# Fitting a nanobody to a clostridial nucleotidyltransferase

This site on a putative nucleotidyltransferase from Clostridia posed a mixed chemical problem. A helix displayed aromatic side chains among charged ones, and beside it lay a strand and a partly hydrophobic loop. A binder had to cover the nonpolar surface without depriving polar groups of their partners.

Target sequence: MNYLSILKEFFKDRGDIIMAFLFGSVAKGKSMKESDIDIAVYFKKYDEKLVFKTWNDLEDLLKKDVDLVVLNIANATIAWEALRGKKIVVNDENFYLNYMLEVSREAEDFREVILDIYKMRQERRKINA

Starting nanobody: EVQLVESGGGLVQPGGSLRLSCAASGFTSKSSGAYWVRQAPGKGLEWVSEIESKTGTTKYPDSVKGRFTISRDNAKNTLYLQMNSLRPEDTAVYYCAKWFVKKNGVVRFYRGQGTLVTVSS

A model of the two together, with the target as the first chain:
């Protein structure tokens, strides 16, 4: 199943969405049969009922479990992972570029701190789980 | 395994009442909120009630306000929907749903298989 093509059609003409991305193992072509589909969405206005309806419609469409990342409230680490995925839709290019710059900066700062702590203690830690 | 199982649906006459139940199992963390939603044949999903986990605040759309009441029993891990003054337009499959906001901002939803409510003379 070509998830990206299906998702582009689903999000086509969605005026309530700034941008959406397909990421994770499915976006990399490494999905297992049972893998969840990771989708990230930035809504123009955060509304929990709109988020639920979007998630429900996506699960019905794809017939697979969907992990929905709401970029409006996501931390920088997961947001950066999503932004490096495949574009489904970008309805405001300037917003997207500014968001990408801010998220990438924040994600790098967090990663550097965790790496410094790990090196000092020589312990394994799960930081970007 | 995480499960939500709805029950209590059936056939009822207009003006009647039903109480739906949603048994939750396999959840290891407390949800951020819970919903009842419905889907009439050939129609999209419609929200009909919400309860927030922390505050217990309930919300309803105008179409059911005053007739439907969401409640929960945390000890039994069960969500309820009391439906009064039922109308033919309330005919639908009713689903319970739970949602979680994880620390990293990931939102996870779960929905049960549904229970059919038919309101007919």
């Amino acid at each position: 199943m070509n998830y990206l093509s299906i998702l582009k059609e689903f999000f086509k003409d969605r005026g309530d969405i700034i941008m959406a991305f397909l990421f994770g193992s499915v976006a990399k072509g490494k999905s297992m049969k049972e893998s969840d589909i990771d989708i990230a969405v930035y809504f123009k206005k955060y509304d929990e009922k709109l988020v639920f309806k979007t998630w429900n419609d996506l699960e019905d469409l794809l017939k697979k479990d969907v992990d929905l990342v709401v970029l409006n409230i996501a931390n920088a680490t997961i947001a950066w992972e999503a932004l490096r995925g495949k574009k489904i839709v970008v309805n405001d290019e300037n917003f997207y570029l500014n968001y990408m710059l801010e998220v990438s900066r924040e994600a790098e700062d967090f990663r550097e701190v965790i790496l410094d702590i790990y090196k000092m203690r020589q312990e394994r830690r799960k930081i970007n789980a | 395994e995480v499960q939500l199982v709805e029950s209590g649906g059936g056939l009822v006459q207009p003006g009647g009442s039903l109480r739906l139940s949603c048994a939750a199992s396999g959840f290891t963390s407390k949800s951020s909120g819970a919903y009842w939603v419905r889907q009439a044949p050939g129609k999209g999903l419609e929200w009909v009630s919400e309860i927030e986990s922390k505050t217990g605040t309930t919300k309803y759309p105008d179409s059911v306000k005053g007739r439907f009441t969401i409640s929960r029993d945390n000890a039994k891990n069960t969500l309820y929907l009391q439906m009064n003054s039922l109308r033919p337009e309330d005919t639908a499959v009713y689903y319970c749903a739970k949602w979680f906001v994880k620390k990293n901002g990931v939102v996870r939803f779960y929905r049960g298989q549904g229970t059919l409510v038919t309101v007919s003379s």

Nothing here was measured; every structure and effect is a prediction. Residues are numbered sequentially along each chain, not by an antibody scheme. Each design was made from, and compared with, the best one so far, called the parent.

## 1. Arg108 to Asn

Arg108, in the binder's CDR3 loop, formed salt bridges with the target's Asp36, Asp65 and Asp67. With Asn in its place, predicted affinity decreased. No reliable pose emerged, but a short, neutral amide probably could not replace a long cation beside this acidic cluster.

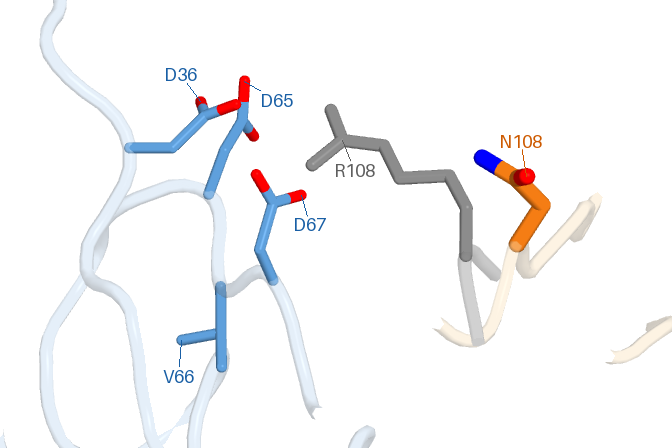
Arg108 to Asn, with the old side chain gray, the new one orange, and target residues Asp36, Asp65, Val66 and Asp67 blue. Only one of the repeated predictions is pictured each time, with dashes for its possible hydrogen bonds; a bond that most other predictions lack is treated as absent in the text.

## 2. Asn104 to Arg and Arg108 to Tyr

The binder's Asn104 made a backbone hydrogen bond with target Asn75 and lay against Ile78, while Arg108 engaged the aspartates. Editing both was computed to be unfavorable. The binding geometry was uncertain, and although the lost salt bridges may have mattered, neither edit could be blamed alone.

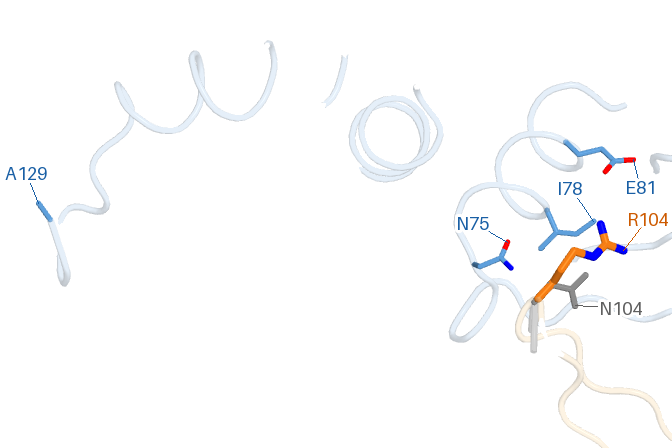
Asn104 to Arg beside target Asn75, Ile78, Glu81 and Ala129.

## 3. Phe109 to Pro

Phe109 of CDR3 rested on Val51, Phe52 and Trp55 of the target helix. Predicted affinity decreased with proline, and the binder could not be placed with confidence. Proline restricts the backbone and lacks an amide hydrogen, so it may have distorted this stretch.

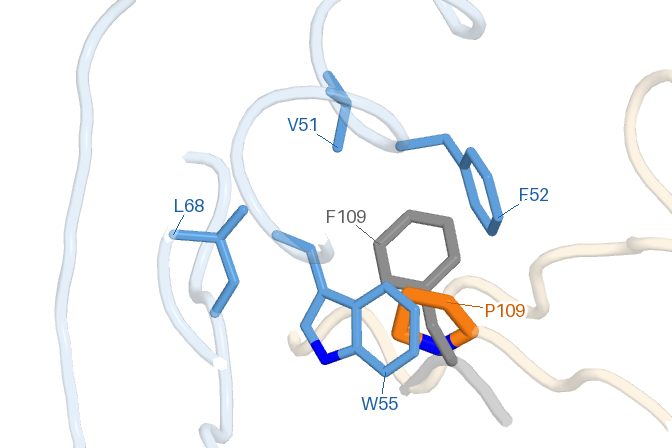
Phe109 to Pro with target Val51, Phe52, Trp55 and Leu68.

## 4. Gly105 to Asn

The binder's Gly105 only grazed target Val70, Ile73 and Ala74. The edit to Asn was computed to be unfavorable and gave no dependable pose. Such faint contacts explained little, but the loop may have needed glycine's small size or unusual backbone angles.

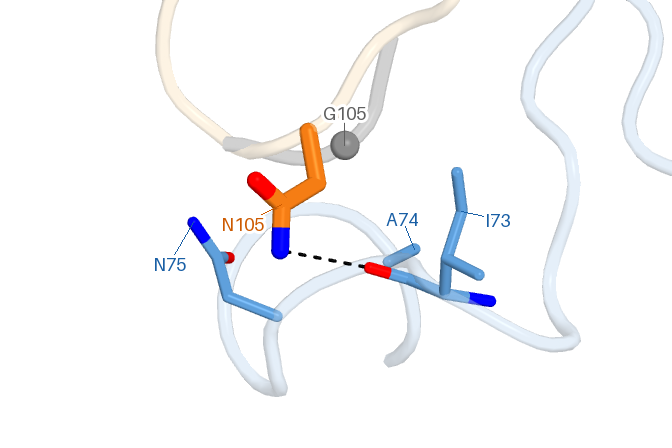
Gly105 to Asn near target Ile73, Ala74 and Asn75.

## 5. Val101 to Leu and Tyr110 to Glu

In CDR3, Val101 lightly touched target Ile73, and Tyr110 brushed target Trp55. Together the edits decreased predicted affinity. Without a trustworthy pose, the effect of reshaping one side chain could not be separated from that of charging the other.

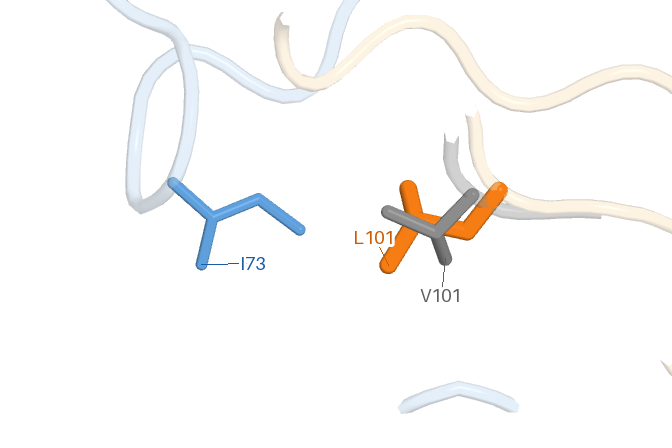
Val101 to Leu next to target Ile73.

## 6. Gly105 to Pro

Here proline replaced the binder glycine that skirted target Val70, Ile73 and Ala74. Predicted affinity decreased, and the complex was poorly defined. As with Asn, the result suggested that this turn needed a small, flexible residue.

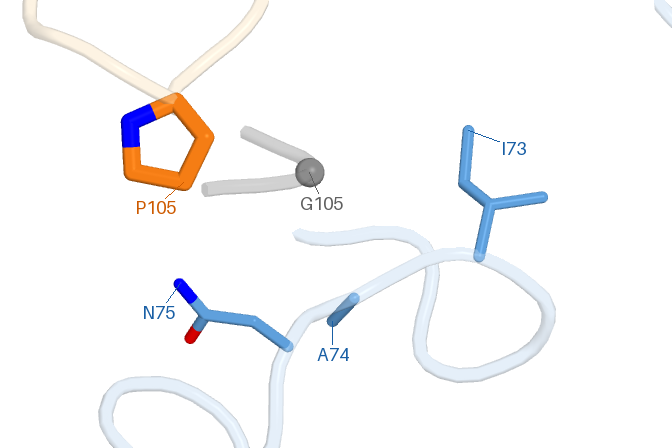
Gly105 to Pro, laid onto the parent's pose, with target Ile73, Ala74 and Asn75.

## 7. Val107 to Tyr

The binder's Val107 paired its backbone with target Leu68 and leaned on Val70. Tyrosine left predicted affinity essentially unchanged and was not kept. It hydrogen-bonded to target Tyr46 and contacted Tyr46, Val70 and Ile73, but the backbone bond to Leu68 no longer appeared. Gains and losses plausibly cancelled.

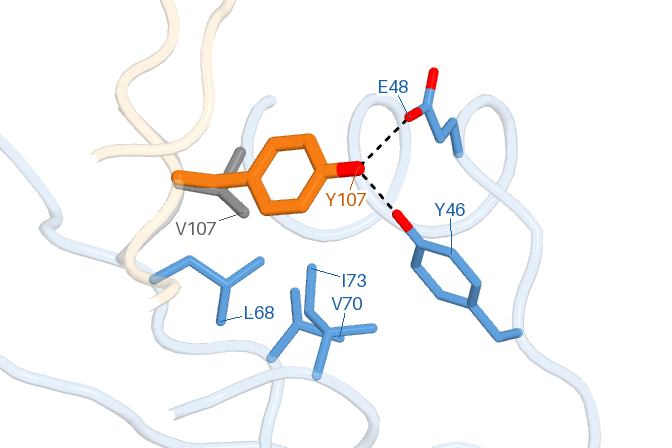
Val107 to Tyr among target Tyr46, Glu48, Leu68, Val70 and Ile73.

## 8. Tyr35 to Lys and Asn104 to Thr

Tyr35, in CDR1, lay against target Phe52, while the binder's Asn104 met the backbone of Asn75 and the side chain of Ile78. The pair of edits was computed to be unfavorable, with no clear binding mode. A charge beside Phe52 could have been costly, as could a branched residue in the turn. The starting nanobody remained the parent.

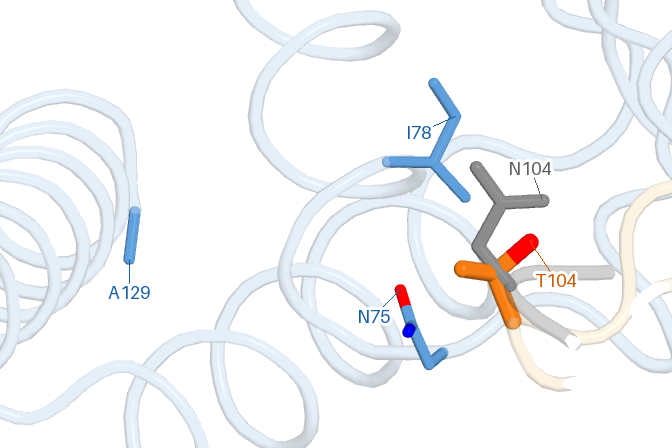
Asn104 to Thr with target Asn75, Ile78 and Ala129.

## 9. Trp99 to Ile and Phe109 to Ala

Both CDR3 aromatics faced the target helix, Trp99 at Glu48 and Phe109 at Val51, Phe52 and Trp55. With the smaller residues, predicted affinity increased greatly, and this design became the parent.

Ile99 reached target Val51 and Phe52 as well as Glu48, and Ala109 still touched Phe52 and Trp55. Elsewhere in the binder, Gly105 gained a backbone hydrogen bond to target Val70, Val107 moved its packing from Val70 to Val51, and Arg111 reached Phe52. Tyr35 lost Phe52, and Arg108 lost its bridge to Asp65. Removing bulk probably let CDR3 settle against helix and strand, though this comparison could not divide the credit between the edits.

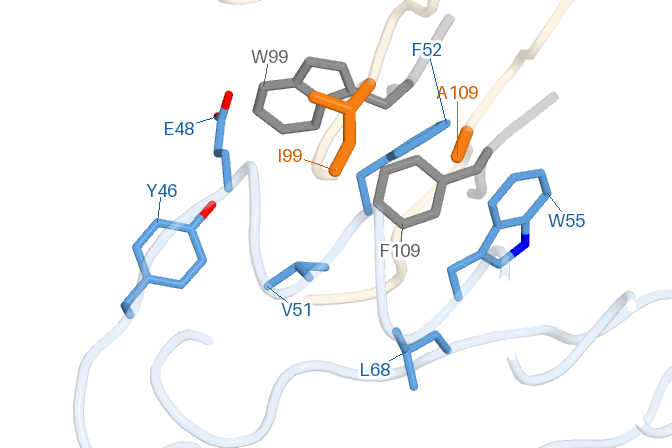
Trp99 to Ile and Phe109 to Ala with target Tyr46, Glu48, Val51, Phe52, Trp55 and Leu68.

## 10. Tyr35 to Asp

In the new parent, Tyr35 hydrogen-bonded to target Glu48 and lay along Lys49. Aspartate was computed to be strongly unfavorable. No pose was convincing, but the edit likely gave up that packing and put negative charge near Glu48, which already had the binder's Glu50 close by.

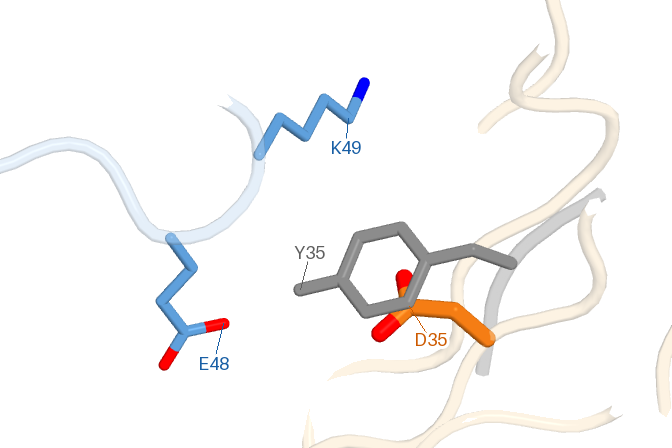
Tyr35 to Asp beside target Glu48 and Lys49.

## 11. Val101 to Ile

The binder's Val101 now sat against target Ile73. Lengthening it to isoleucine increased predicted affinity, and the edit was carried forward. Ile101 kept Ile73 and added target Tyr46 and Val51, so the extra carbon apparently filled a hydrophobic gap between helix and loops.

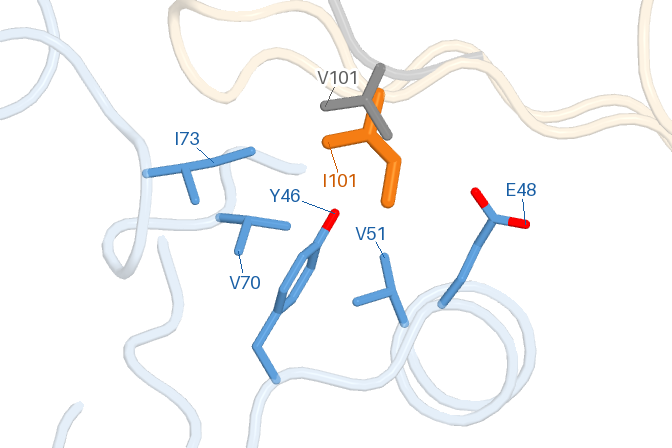
Val101 to Ile among target Tyr46, Glu48, Val51, Val70 and Ile73.

## 12. Arg108 to Lys and Ala109 to Pro

By this stage the binder's Arg108 only brushed target Asp67, while Ala109 rested on Phe52 and Trp55. Predicted affinity decreased sharply with the two edits. Lys108 found no stable partner, Pro109 retained the aromatic contacts, and Ile101 lost target Val51. The binder's Glu50 no longer crowded Glu48, but any relief was insufficient. Proline may have strained the loop, although its effect was not isolated.

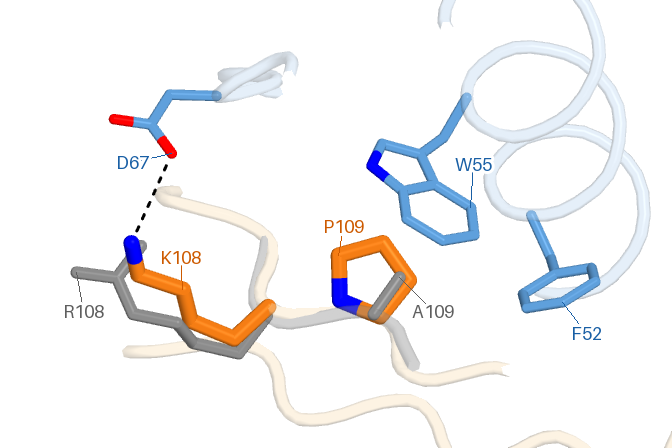
Arg108 to Lys and Ala109 to Pro with target Phe52, Trp55 and Asp67.

## 13. Val106 to Lys

Val106 of CDR3 made only glancing contact with target Leu68, Val69 and Ile78. Lysine was computed to be favorable and joined the parent. It lay against Ile78 without forming a salt bridge, suggesting that its long hydrocarbon stem reached a surface that valine could scarcely use.

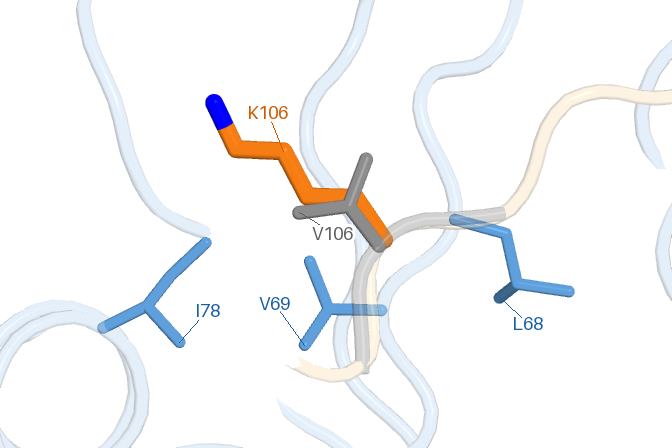
Val106 to Lys near target Leu68, Val69 and Ile78.

## 14. Ala109 to Leu

The methyl group of the binder's Ala109 met target Phe52 and Trp55. Leucine brought a large decrease in predicted affinity and left the pose unresolved. The larger side chain probably kept CDR3 from approaching the helix closely.

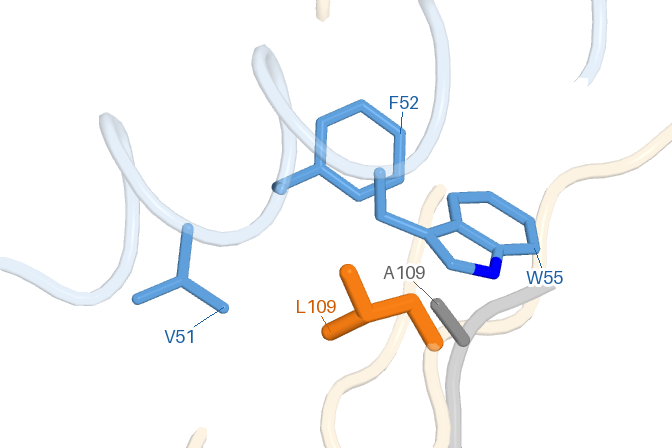
Ala109 to Leu facing target Val51, Phe52 and Trp55.

## 15. Ala109 to Val

Valine replaced the same alanine against target Phe52 and Trp55. This edit was computed to be highly unfavorable. Val109 still touched both rings, but the binder's Ile99 lost Glu48 and its Arg111 lost Phe52. Even modest bulk here seemed to displace other parts of the interface.

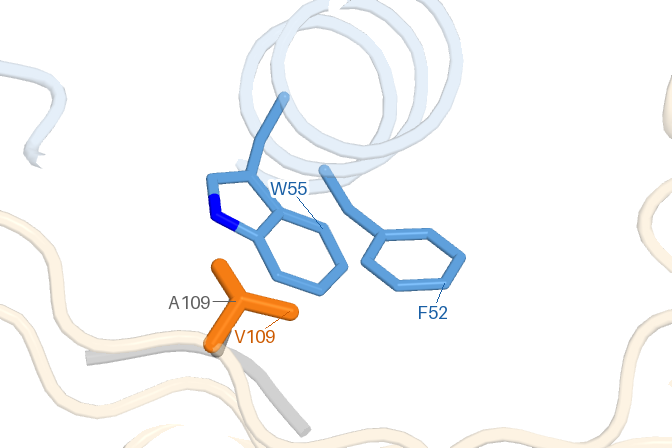
Ala109 to Val facing target Phe52 and Trp55.

## 16. Tyr110 to His

The binder's Tyr110 lay at the fringe of target Phe52 and Trp55. Predicted affinity stayed about the same with histidine, so the parent was retained. His110 was equally peripheral, which probably explained the tolerance, and a new contact between Ile101 and target Val70 brought no evident benefit.

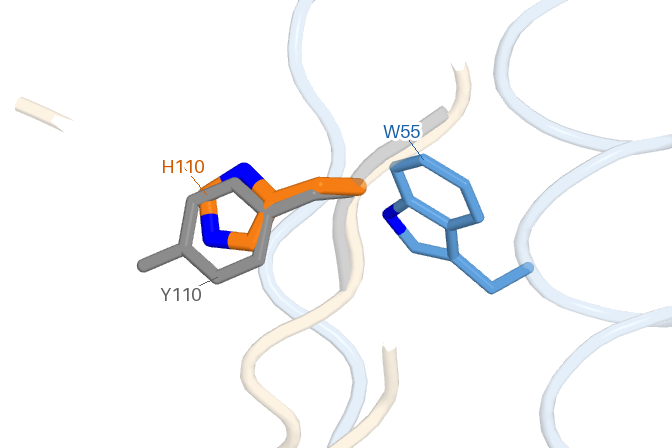
Tyr110 to His beside target Trp55.

## The best design

Design 13 was the best overall, carrying Trp99 to Ile, Val101 to Ile, Val106 to Lys and Phe109 to Ala. Its interface was modelled with confidence, and its predicted affinity was far above that of the start.

Final sequence: EVQLVESGGGLVQPGGSLRLSCAASGFTSKSSGAYWVRQAPGKGLEWVSEIESKTGTTKYPDSVKGRFTISRDNAKNTLYLQMNSLRPEDTAVYYCAKIFIKKNGKVRAYRGQGTLVTVSS

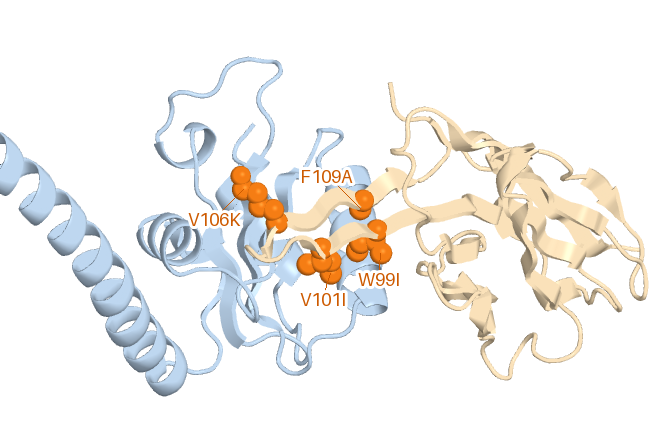
The final complex, with the target pale blue, the binder pale orange and side chains that differ from the start as orange spheres.

## What this target wanted

The predictions favored a close hydrophobic fit around target Val51, Phe52 and Trp55, with isoleucine at binder positions 99 and 101 and a small alanine at 109. Framework residues Val37, Leu45 and Arg111 helped enclose Phe52, and Arg111 also bonded to target Asn56 and Asp60. Toward the other end of the helix, the binder's Tyr35 hydrogen-bonded to Glu48, while Trp47 and Glu50 met Lys49.

Along the strand and loop, the favored design used the backbones of Asn104, Gly105 and Val107 to bond with target Asn75, Val70 and Leu68, and a long side chain at 106 to reach Ile78. Tyr at 107 and His at 110 were tolerated without gain.

The predictions argued against enlarging Ala109, putting proline at 105 or 109, or placing an acid at 35. In the starting design, they also preferred Gly105 and the charged Arg108 to asparagine. Overall, they favored side chains sized to let the whole loop lie against the target.